# Reading a minibinder interface on CMP deaminase, one mutant at a time

The target is a CMP deaminase from Bacillota: MGSYYRKSWDEYFMELAFTVAERATCPRRHVGAILVKDKKLMGTGYNGSPSGVADCYEQGCLIEHYNENGETKERCIRTIHAEVNLMLFTDRVDREGATVYLTDSPCYNCAKMLANSGIKEVVYERLYEKDHEKVGILFDEANISYRQYKRE

The starting design is an 82-residue minibinder: GVTAEMIQWAEENLQRSKEMLAEAKAELARYKGMLARGEGSPAEVRRQIRRNRARIYRNKENIEILKALLRKWRARYAAEAQ

Predicted complex (target, then binder):
């Protein structure tokens, strides 16, 4: 009874996170995040241009090229990550003890911010992050539950 | 599938976001009035203006997202009832 009920809510909260991701203002990536406590939606966040800045669909991507391990790579330097937007647009009292649902696993920088945000749990679906092992260690040290939602 | 309980949850959260939006708009208007009258600390009043603008933005976004979710869930619920 409780096990089935809990699984249903993970599925639906993740569907909401993907619905949030549909609003991302970055043509390269669509990432969504939601904050839930006691089954209440406390906040949402998607990756996109800062408030008051034209979105990337209107003015194109702002890309920085850099070298990593001998490879030339690129990254967007305009958009704010979904996790960061989620935290910036929620209050600490709403985050304390809450669960974050992410469409994609967080990078290490976002994980550090989440670890200090008051949340107790992170649930992600897509593993995108090269820092996954470090993120897991960090969340374990911070007593934050870190788990992948897997579809049946 | 989508249950009536889930639809009710989304509807309740939509209503809650609408109420929070109205509250944020009222607070923004109050602090703008305070600034115009020179009441309170200008730095604190301007901070509250920024905070309530962010609350308005956030709740407008949450409302649109919840409407989109409800559209999907209501359609799925109706299809499963057939």
């Amino acid at each position: 009874m409780g096990s089935y009920y809990r699984k249903s809510w993970d599925e639906y909260f993740m569907e909401l996170a993907f619905t949030v991701a549909e609003r991302a203002t970055c043509p390269r990536r669509h990432v969504g995040a939601i904050l839930v406590k006691d089954k209440k939606l406390m906040g949402t966040g998607y990756n996109g241009s800062p408030s008051g800045v034209a979105d990337c669909y209107e003015q194109g991507c702002l890309i920085e090229h850099y070298n990593e391990n001998g490879e030339t790579k690129e990254r967007c330097i305009r958009t704010i990550h979904a996790e960061v937007n989620l935290m910036l647009f929620t209050d600490r009292v709403d985050r304390e003890g809450a669960t974050v649902y992410l469409t994609d696993s967080p990078c290490y920088n976002c994980a550090k911010m989440l670890a200090n945000s008051g949340i107790k749990e992170v649930v992600y679906e897509r593993l995108y992050e090269k820092d996954h092992e470090k993120v897991g260690i960090l969340f374990d040290e911070a007593n934050i539950s870190y788990r992948q939602y897997k579809r049946e | 599938g989508v249950t009536a309980e889930m639809i009710q949850w989304a509807e309740e959260n939509l209503q809650r976001s609408k109420e929070m939006l109205a509250e944020a708009k009222a607070e923004l208007a109050r602090y703008k009035g305070m600034l115009a009258r020179g009441e309170g600390s200008p730095a604190e009043v301007r901070r509250q203006i920024r905070r309530n603008r962010a609350r308005i933005y956030r709740n407008k976004e949450n409302i649109e997202i919840l409407k989109a979710l409800l559209r999907k869930w209501r359609a799925r619920y109706a299809a499963e009832a057939q």

The site on the target has three parts. A helical face carries Trp9, Tyr12, Phe13, Leu16 and Val20, along with polar Glu15, Thr19, Glu22 and Arg23. A strand from Lys40 to Tyr46, preceded by Lys39, offers backbone groups for hydrogen bonding. Phe89, Asp91 and Asp94 form a further patch. The binder meets the site with its first two helices.

All structures and binding outcomes here come from computational prediction, with nothing measured. Every replacement is in the binder, and each mutant is built on and compared with the working design, meaning the best one so far.

## Polar contacts and the interface edges

The first mutant changes tyrosine 57 to arginine and glutamate 61 to aspartate, both in helix 2. Tyr57 rests against target Phe89, while Glu61 forms a salt bridge with target Arg23 and both touches and hydrogen-bonds to target Tyr46. For this variant, predicted affinity holds steady, and the working design stays as it is. Arg57 only grazes target Ser51 and Phe89, and the shorter Asp61 keeps just the salt bridge. The lost contacts seem to be dispensable.

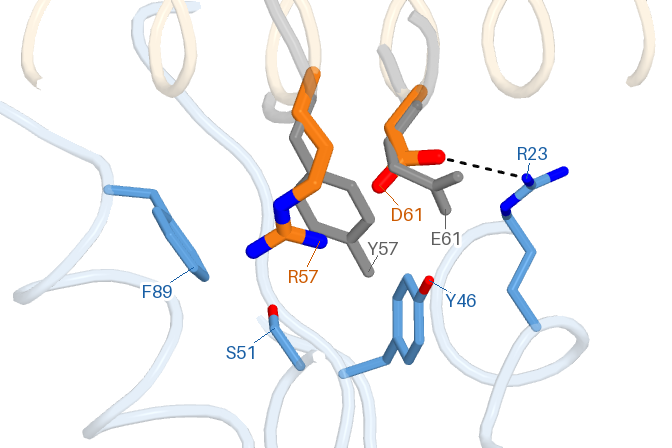
Glutamate 61 to aspartate and tyrosine 57 to arginine, with old side chains gray, new ones orange, and target Arg23, Tyr46, Ser51 and Phe89 blue. Here and below, any dashes link polar atoms that lie close in one sampled model; the text goes by what most predictions agree on, which may be fewer bonds.

In helix 1, the next mutant takes glutamate 5 to methionine and arginine 16 to leucine. Glu5 lies against target Trp9, and Arg16 hydrogen-bonds to the backbone of target Leu41. This variant is predicted to bind the target worse. Met5 hardly reaches target Trp9, and the leucine meets target Lys40 but cannot make the backbone bond. Helix 2 also loses hydrogen bonds to target Thr44 and Tyr46. These polar losses may explain the decline, though neither replacement is tested alone.

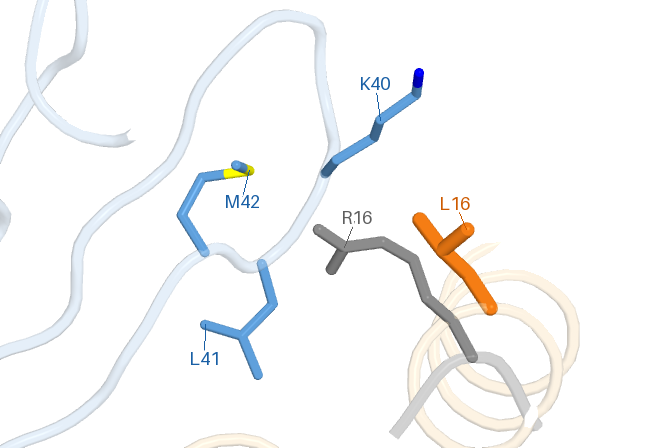
Arginine 16 to leucine, beside target Lys40, Leu41 and Met42.

Another pair is glutamate 5 to glutamine and lysine 72 to asparagine. Glu5 touches target Trp9, while Lys72 in helix 2 hydrogen-bonds to target Thr19 and pairs with target Glu22. Modelled against the target, this variant shows essentially no change in affinity and is set aside. Gln5 preserves the packing, but Asn72 finds no lasting partner. The lysine's contacts may be worth little, as is common for charge pairs that compete with water.

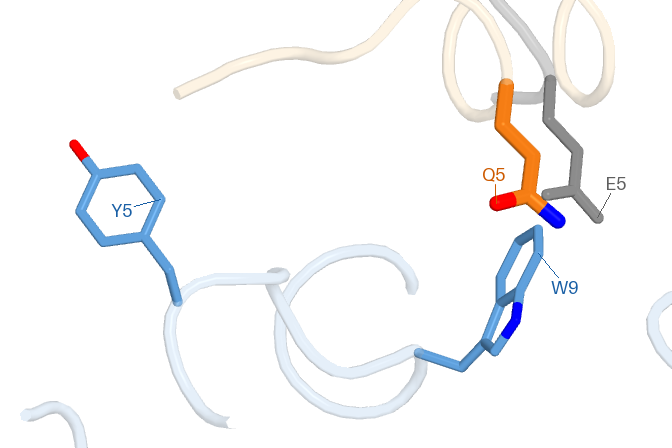
Glutamate 5 to glutamine, near target Tyr5 and Trp9.

Next come tyrosine 57 to histidine and glutamate 64 to isoleucine, in helix 2. Tyr57 sits on target Phe89, and Glu64 only brushes target Arg23. Here's what the pair does to this binder: it raises predicted affinity, so both replacements enter the working design. His57 stays on Phe89, and Ile64 packs against Arg23, plausibly using the nonpolar stretch of the arginine side chain. Binder Arg58 gains a salt bridge to target Asp94, although hydrogen bonds to target Thr44 and Tyr46 go. The credit cannot be divided from this mutant alone.

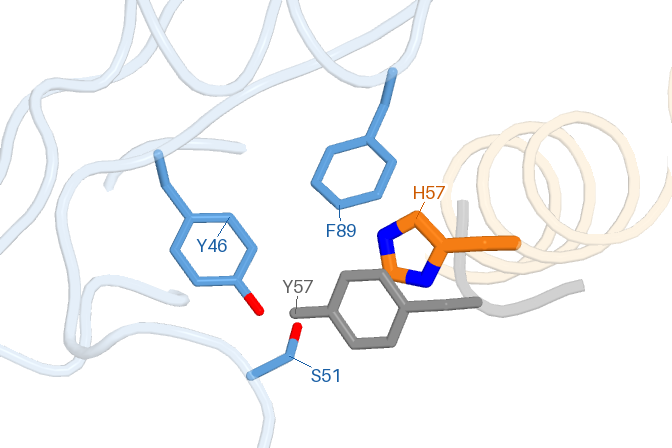
Tyrosine 57 to histidine, with target Tyr46, Ser51 and Phe89.

## Near the ends of the binder

Arginine 76 to aspartate alters a residue late in helix 2 that forms a salt bridge with target Glu15. For this variant, computed affinity declines. Asp76 has no stable contact with the target. The likely cost is the lost bridge, perhaps with added repulsion between the two acids.

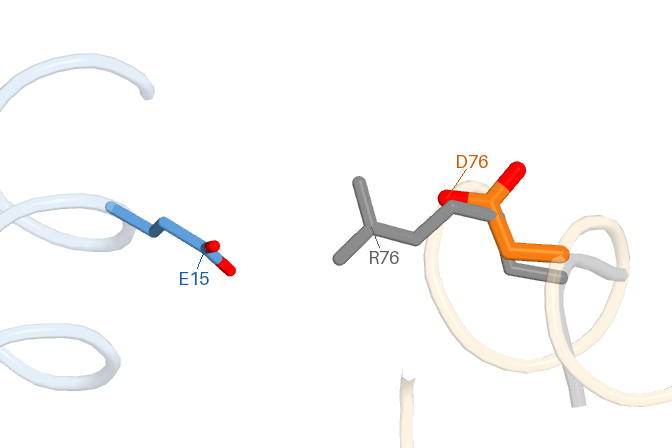
Arginine 76 to aspartate, with target Glu15.

Toward the other end, glycine 1 to methionine is paired with alanine 10 to isoleucine. The terminal Gly1 skims target Lys7, and Ala10 in helix 1 has no persistent target contact. This variant is expected to bind worse. Met1 only brushes target Tyr4 and Lys7, and Ile10 remains unengaged, so the contacts do not explain the result.

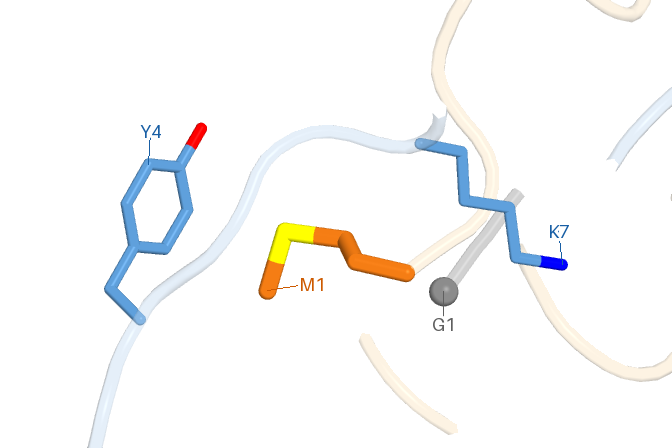
Glycine 1 to methionine, near target Tyr4 and Lys7.

## The aromatic cluster and its neighbours

In helix 1, tryptophan 9 to tyrosine comes with asparagine 13 to tryptophan. Binder Trp9 nestles against target Trp9, Phe13 and Lys39 and hydrogen-bonds to the Lys39 backbone. Asn13 bonds to the backbone of target Leu41. Modelled against the target, this variant shows a large loss in affinity. No reliable bound arrangement emerges, so there are no new contacts to read. Plausibly, shrinking one anchor while greatly enlarging its neighbour spoils the fit.

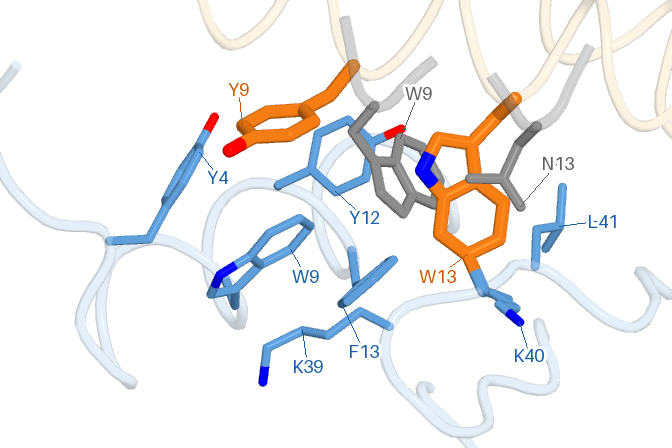
Tryptophan 9 to tyrosine and asparagine 13 to tryptophan, with target residues including Trp9, Phe13, Lys39 and Leu41.

The same positions, with the same starting contacts, now change from tryptophan 9 to methionine and asparagine 13 to glutamate. Here's what that does: it lowers predicted affinity. Met9 lies against target Trp9 and Tyr12 but gives up Phe13 and the Lys39 bond, while Glu13 retains a modelled bond to the target's Leu41 backbone. Binder Met6 and Arg58 also lose contacts. A flexible methionine seems to fill the tryptophan's place only in part.

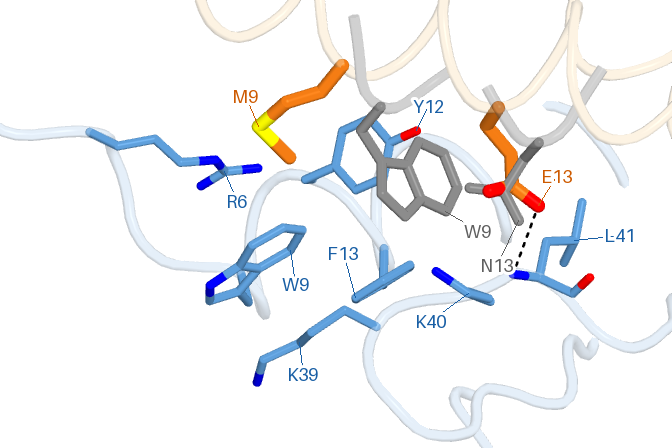
Tryptophan 9 to methionine and asparagine 13 to glutamate, with target residues including Trp9, Tyr12, Lys39 and Leu41.

The next mutant combines glycine 1 to glutamine with tryptophan 9 to phenylalanine. The glycine scarcely meets target Lys7, whereas the tryptophan engages both the aromatic cluster and the target's Lys39 backbone. For this variant, predicted affinity declines sharply. Gln1 makes no lasting contact. Phe9 touches target Trp9, Tyr12 and Lys39 but has no ring NH to donate a hydrogen bond, and binder Met6 comes off target Tyr12. Losing the indole is the likelier cause, though it is not isolated.

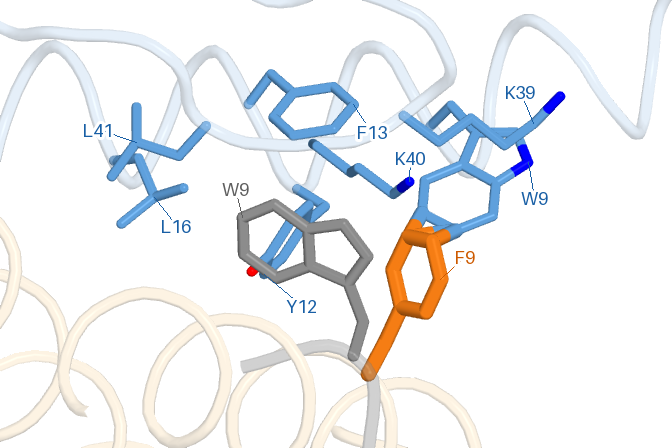
Tryptophan 9 to phenylalanine, with target residues including Trp9, Tyr12, Phe13 and Lys39.

Arginine 76 to alanine revisits the salt bridge with Glu15, on the same target helix as the aromatic cluster. The alanine variant is predicted to bind worse. Ala76 holds no steady contact. Since a neutral residue costs affinity in the model just as an acidic one does, the bridge itself probably matters.

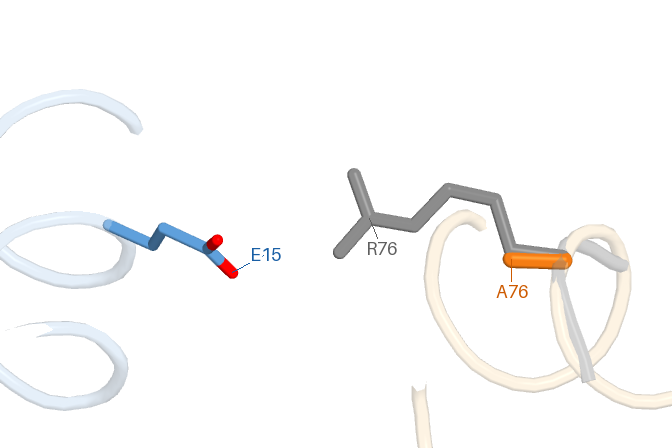
Arginine 76 to alanine, with target Glu15.

## The strand and the middle of the helical face

Asparagine 13 to valine is combined with histidine 57 to tyrosine. Asn13 bonds to the target's Leu41 backbone, and His57 leans on target Phe89. Modelled against the target, this variant suffers a large loss in affinity. Val13 touches Leu41 without a hydrogen bond, and binder Arg16 loses its hold on target Lys40 and Leu41. Tyr57 stays on Phe89, and bonds to target Thr44 and Tyr46 return. The weakened attachment of helix 1 to the strand is the likelier explanation.

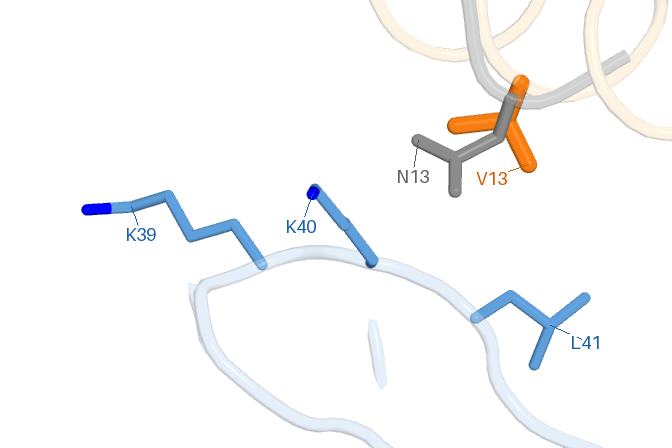
Asparagine 13 to valine, beside target Lys39, Lys40 and Leu41.

Then come arginine 16 to tryptophan and alanine 68 to methionine. Arg16 contacts target Lys40 and the Leu41 backbone, while Ala68 in helix 2 just reaches target Thr19. Here's what these do to the binder: they raise computed affinity, and both join the working design. Trp16 covers target Lys40 and Met42, and Met68 extends across target Thr19, Glu22 and Arg23. Binder Asn13 adds a bond to the target's Lys39 backbone. Broader packing at either or both positions probably helps outweigh the arginine's lost hydrogen bond.

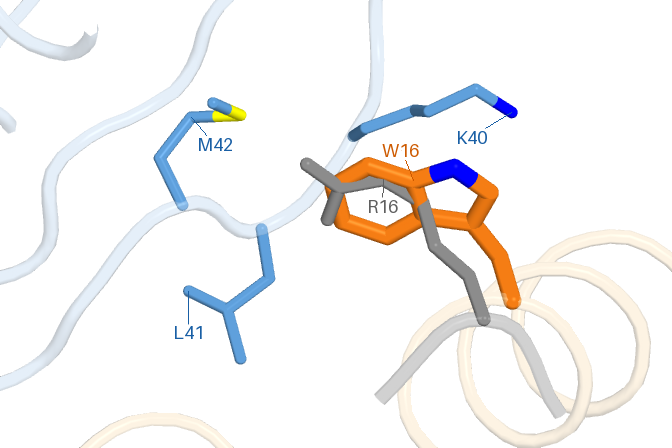
Arginine 16 to tryptophan, beside target Lys40, Leu41 and Met42.

Isoleucine 65 to alanine changes a helix 2 residue that sits against target Leu16, Val20 and Arg23. For this variant, predicted affinity improves, and it becomes the working design. Ala65 only lightly touches target Leu16, Thr19, Val20 and Thr44, while binder Arg58 gains packing against target Phe89. The local contacts alone do not explain the gain. One possibility is that isoleucine crowds this spot and alanine lets the helix settle better.

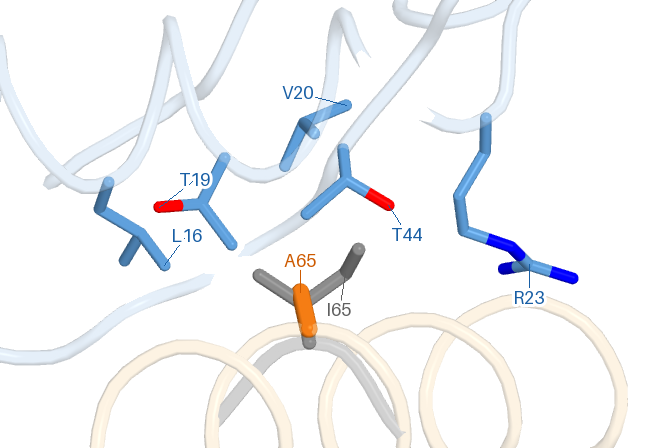
Isoleucine 65 to alanine, among target Leu16, Thr19, Val20, Arg23 and Thr44.

## Around target Phe89 and the start of binder helix 1

Glutamate 5 to proline is paired with histidine 57 to tyrosine. Glu5 now only grazes target Tyr12, and His57 rests on target Phe89. This variant is predicted to bind about as well and is not carried forward. Pro5 has no stable contact, Tyr57 keeps the Phe89 packing, and binder Asn62 gains a bond to the target's Met42 backbone. Either ring seems to serve at 57, which points toward Ile64 for the earlier gain and Val13 for the earlier large loss.

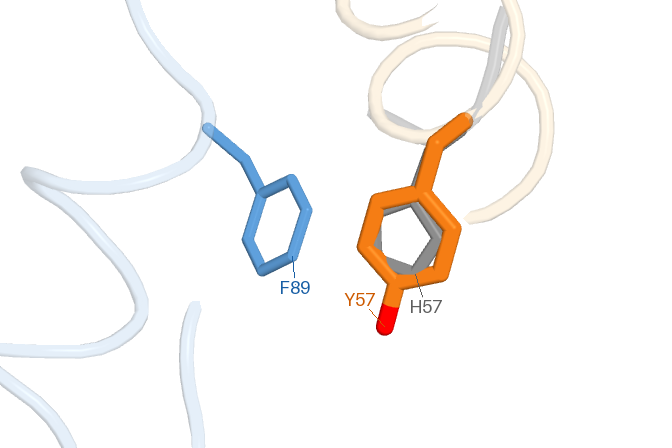
Histidine 57 to tyrosine, with target Phe89.

In helix 2, arginine 51 to aspartate comes with asparagine 62 to glutamine. Arg51 pairs with target Asp91, while Asn62 lies on target Leu41 and Gly43 and bonds to the Thr44 backbone. Modelled against the target, the variant shows about the same affinity, so the working design stands. Asp51 disengages and binder Arg58 also loses its Asp91 bridge, but binder Arg55 forms one. Gln62 keeps the packing and bonds to the Gly43 backbone instead. Such exchanges may roughly cancel.

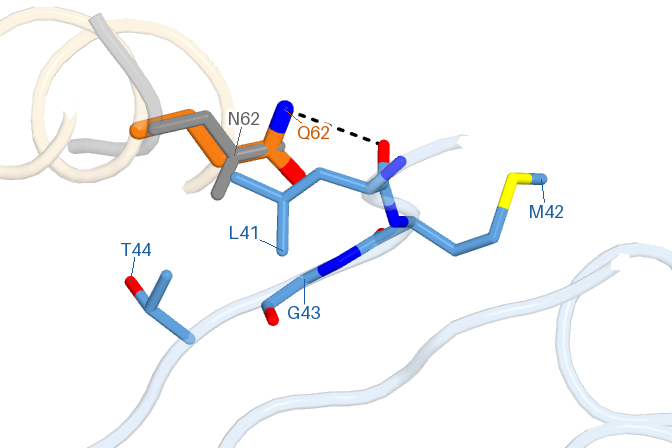
Asparagine 62 to glutamine, along target Leu41, Met42, Gly43 and Thr44.

Glutamate 5 to glycine and arginine 55 to lysine alter residues in light contact with target Tyr12 and Asp91, respectively. Here's what the pair does: it leaves predicted affinity about unchanged, and neither replacement is kept. Gly5 has no lasting contact, and Lys55 in helix 2 still only skims Asp91. Both positions appear peripheral.

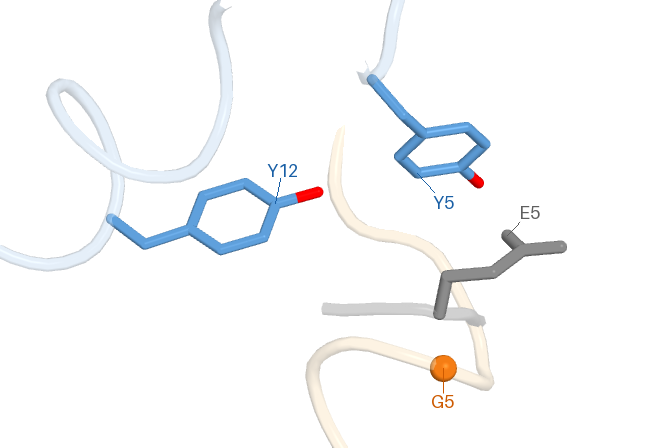
Glutamate 5 to glycine, near target Tyr5 and Tyr12.

## The whole interface

The best design carries arginine 16 to tryptophan, tyrosine 57 to histidine, glutamate 64 to isoleucine, isoleucine 65 to alanine and alanine 68 to methionine. It is predicted to bind far better than the start, with a confidently modelled interface.

Its sequence is: GVTAEMIQWAEENLQWSKEMLAEAKAELARYKGMLARGEGSPAEVRRQIRRNRARIHRNKENIIALKMLLRKWRARYAAEAQ

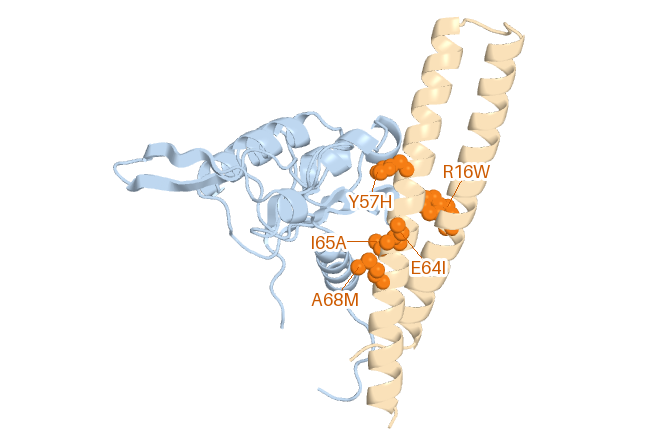
The whole final complex, with the target pale blue, the binder pale orange, and side chains that differ from the start as orange spheres.

On binder helix 1, the predictions favor tryptophan at 9, which combines aromatic packing with a bond to the target's Lys39 backbone, and asparagine at 13, which bonds to the target backbone at Lys39 and Leu41. Every mutant altering either fares worse, though each has two replacements.

They also favor tryptophan at 16, over target Lys40 and Met42, together with methionine at 68, over target Thr19, Glu22 and Arg23. Helix 2 does best with a small residue at 65, arginine at 76 for target Glu15, and probably a nonpolar side chain at 64 against target Arg23. Binder positions 5, 51, 55, 57, 61, 62 and 72 each tolerate change in at least one pairing.

The predictions argue against replacing the indole at 9 with a smaller side chain, putting a hydrophobic residue at 13, keeping isoleucine's bulk at 65, or removing the positive charge at 76.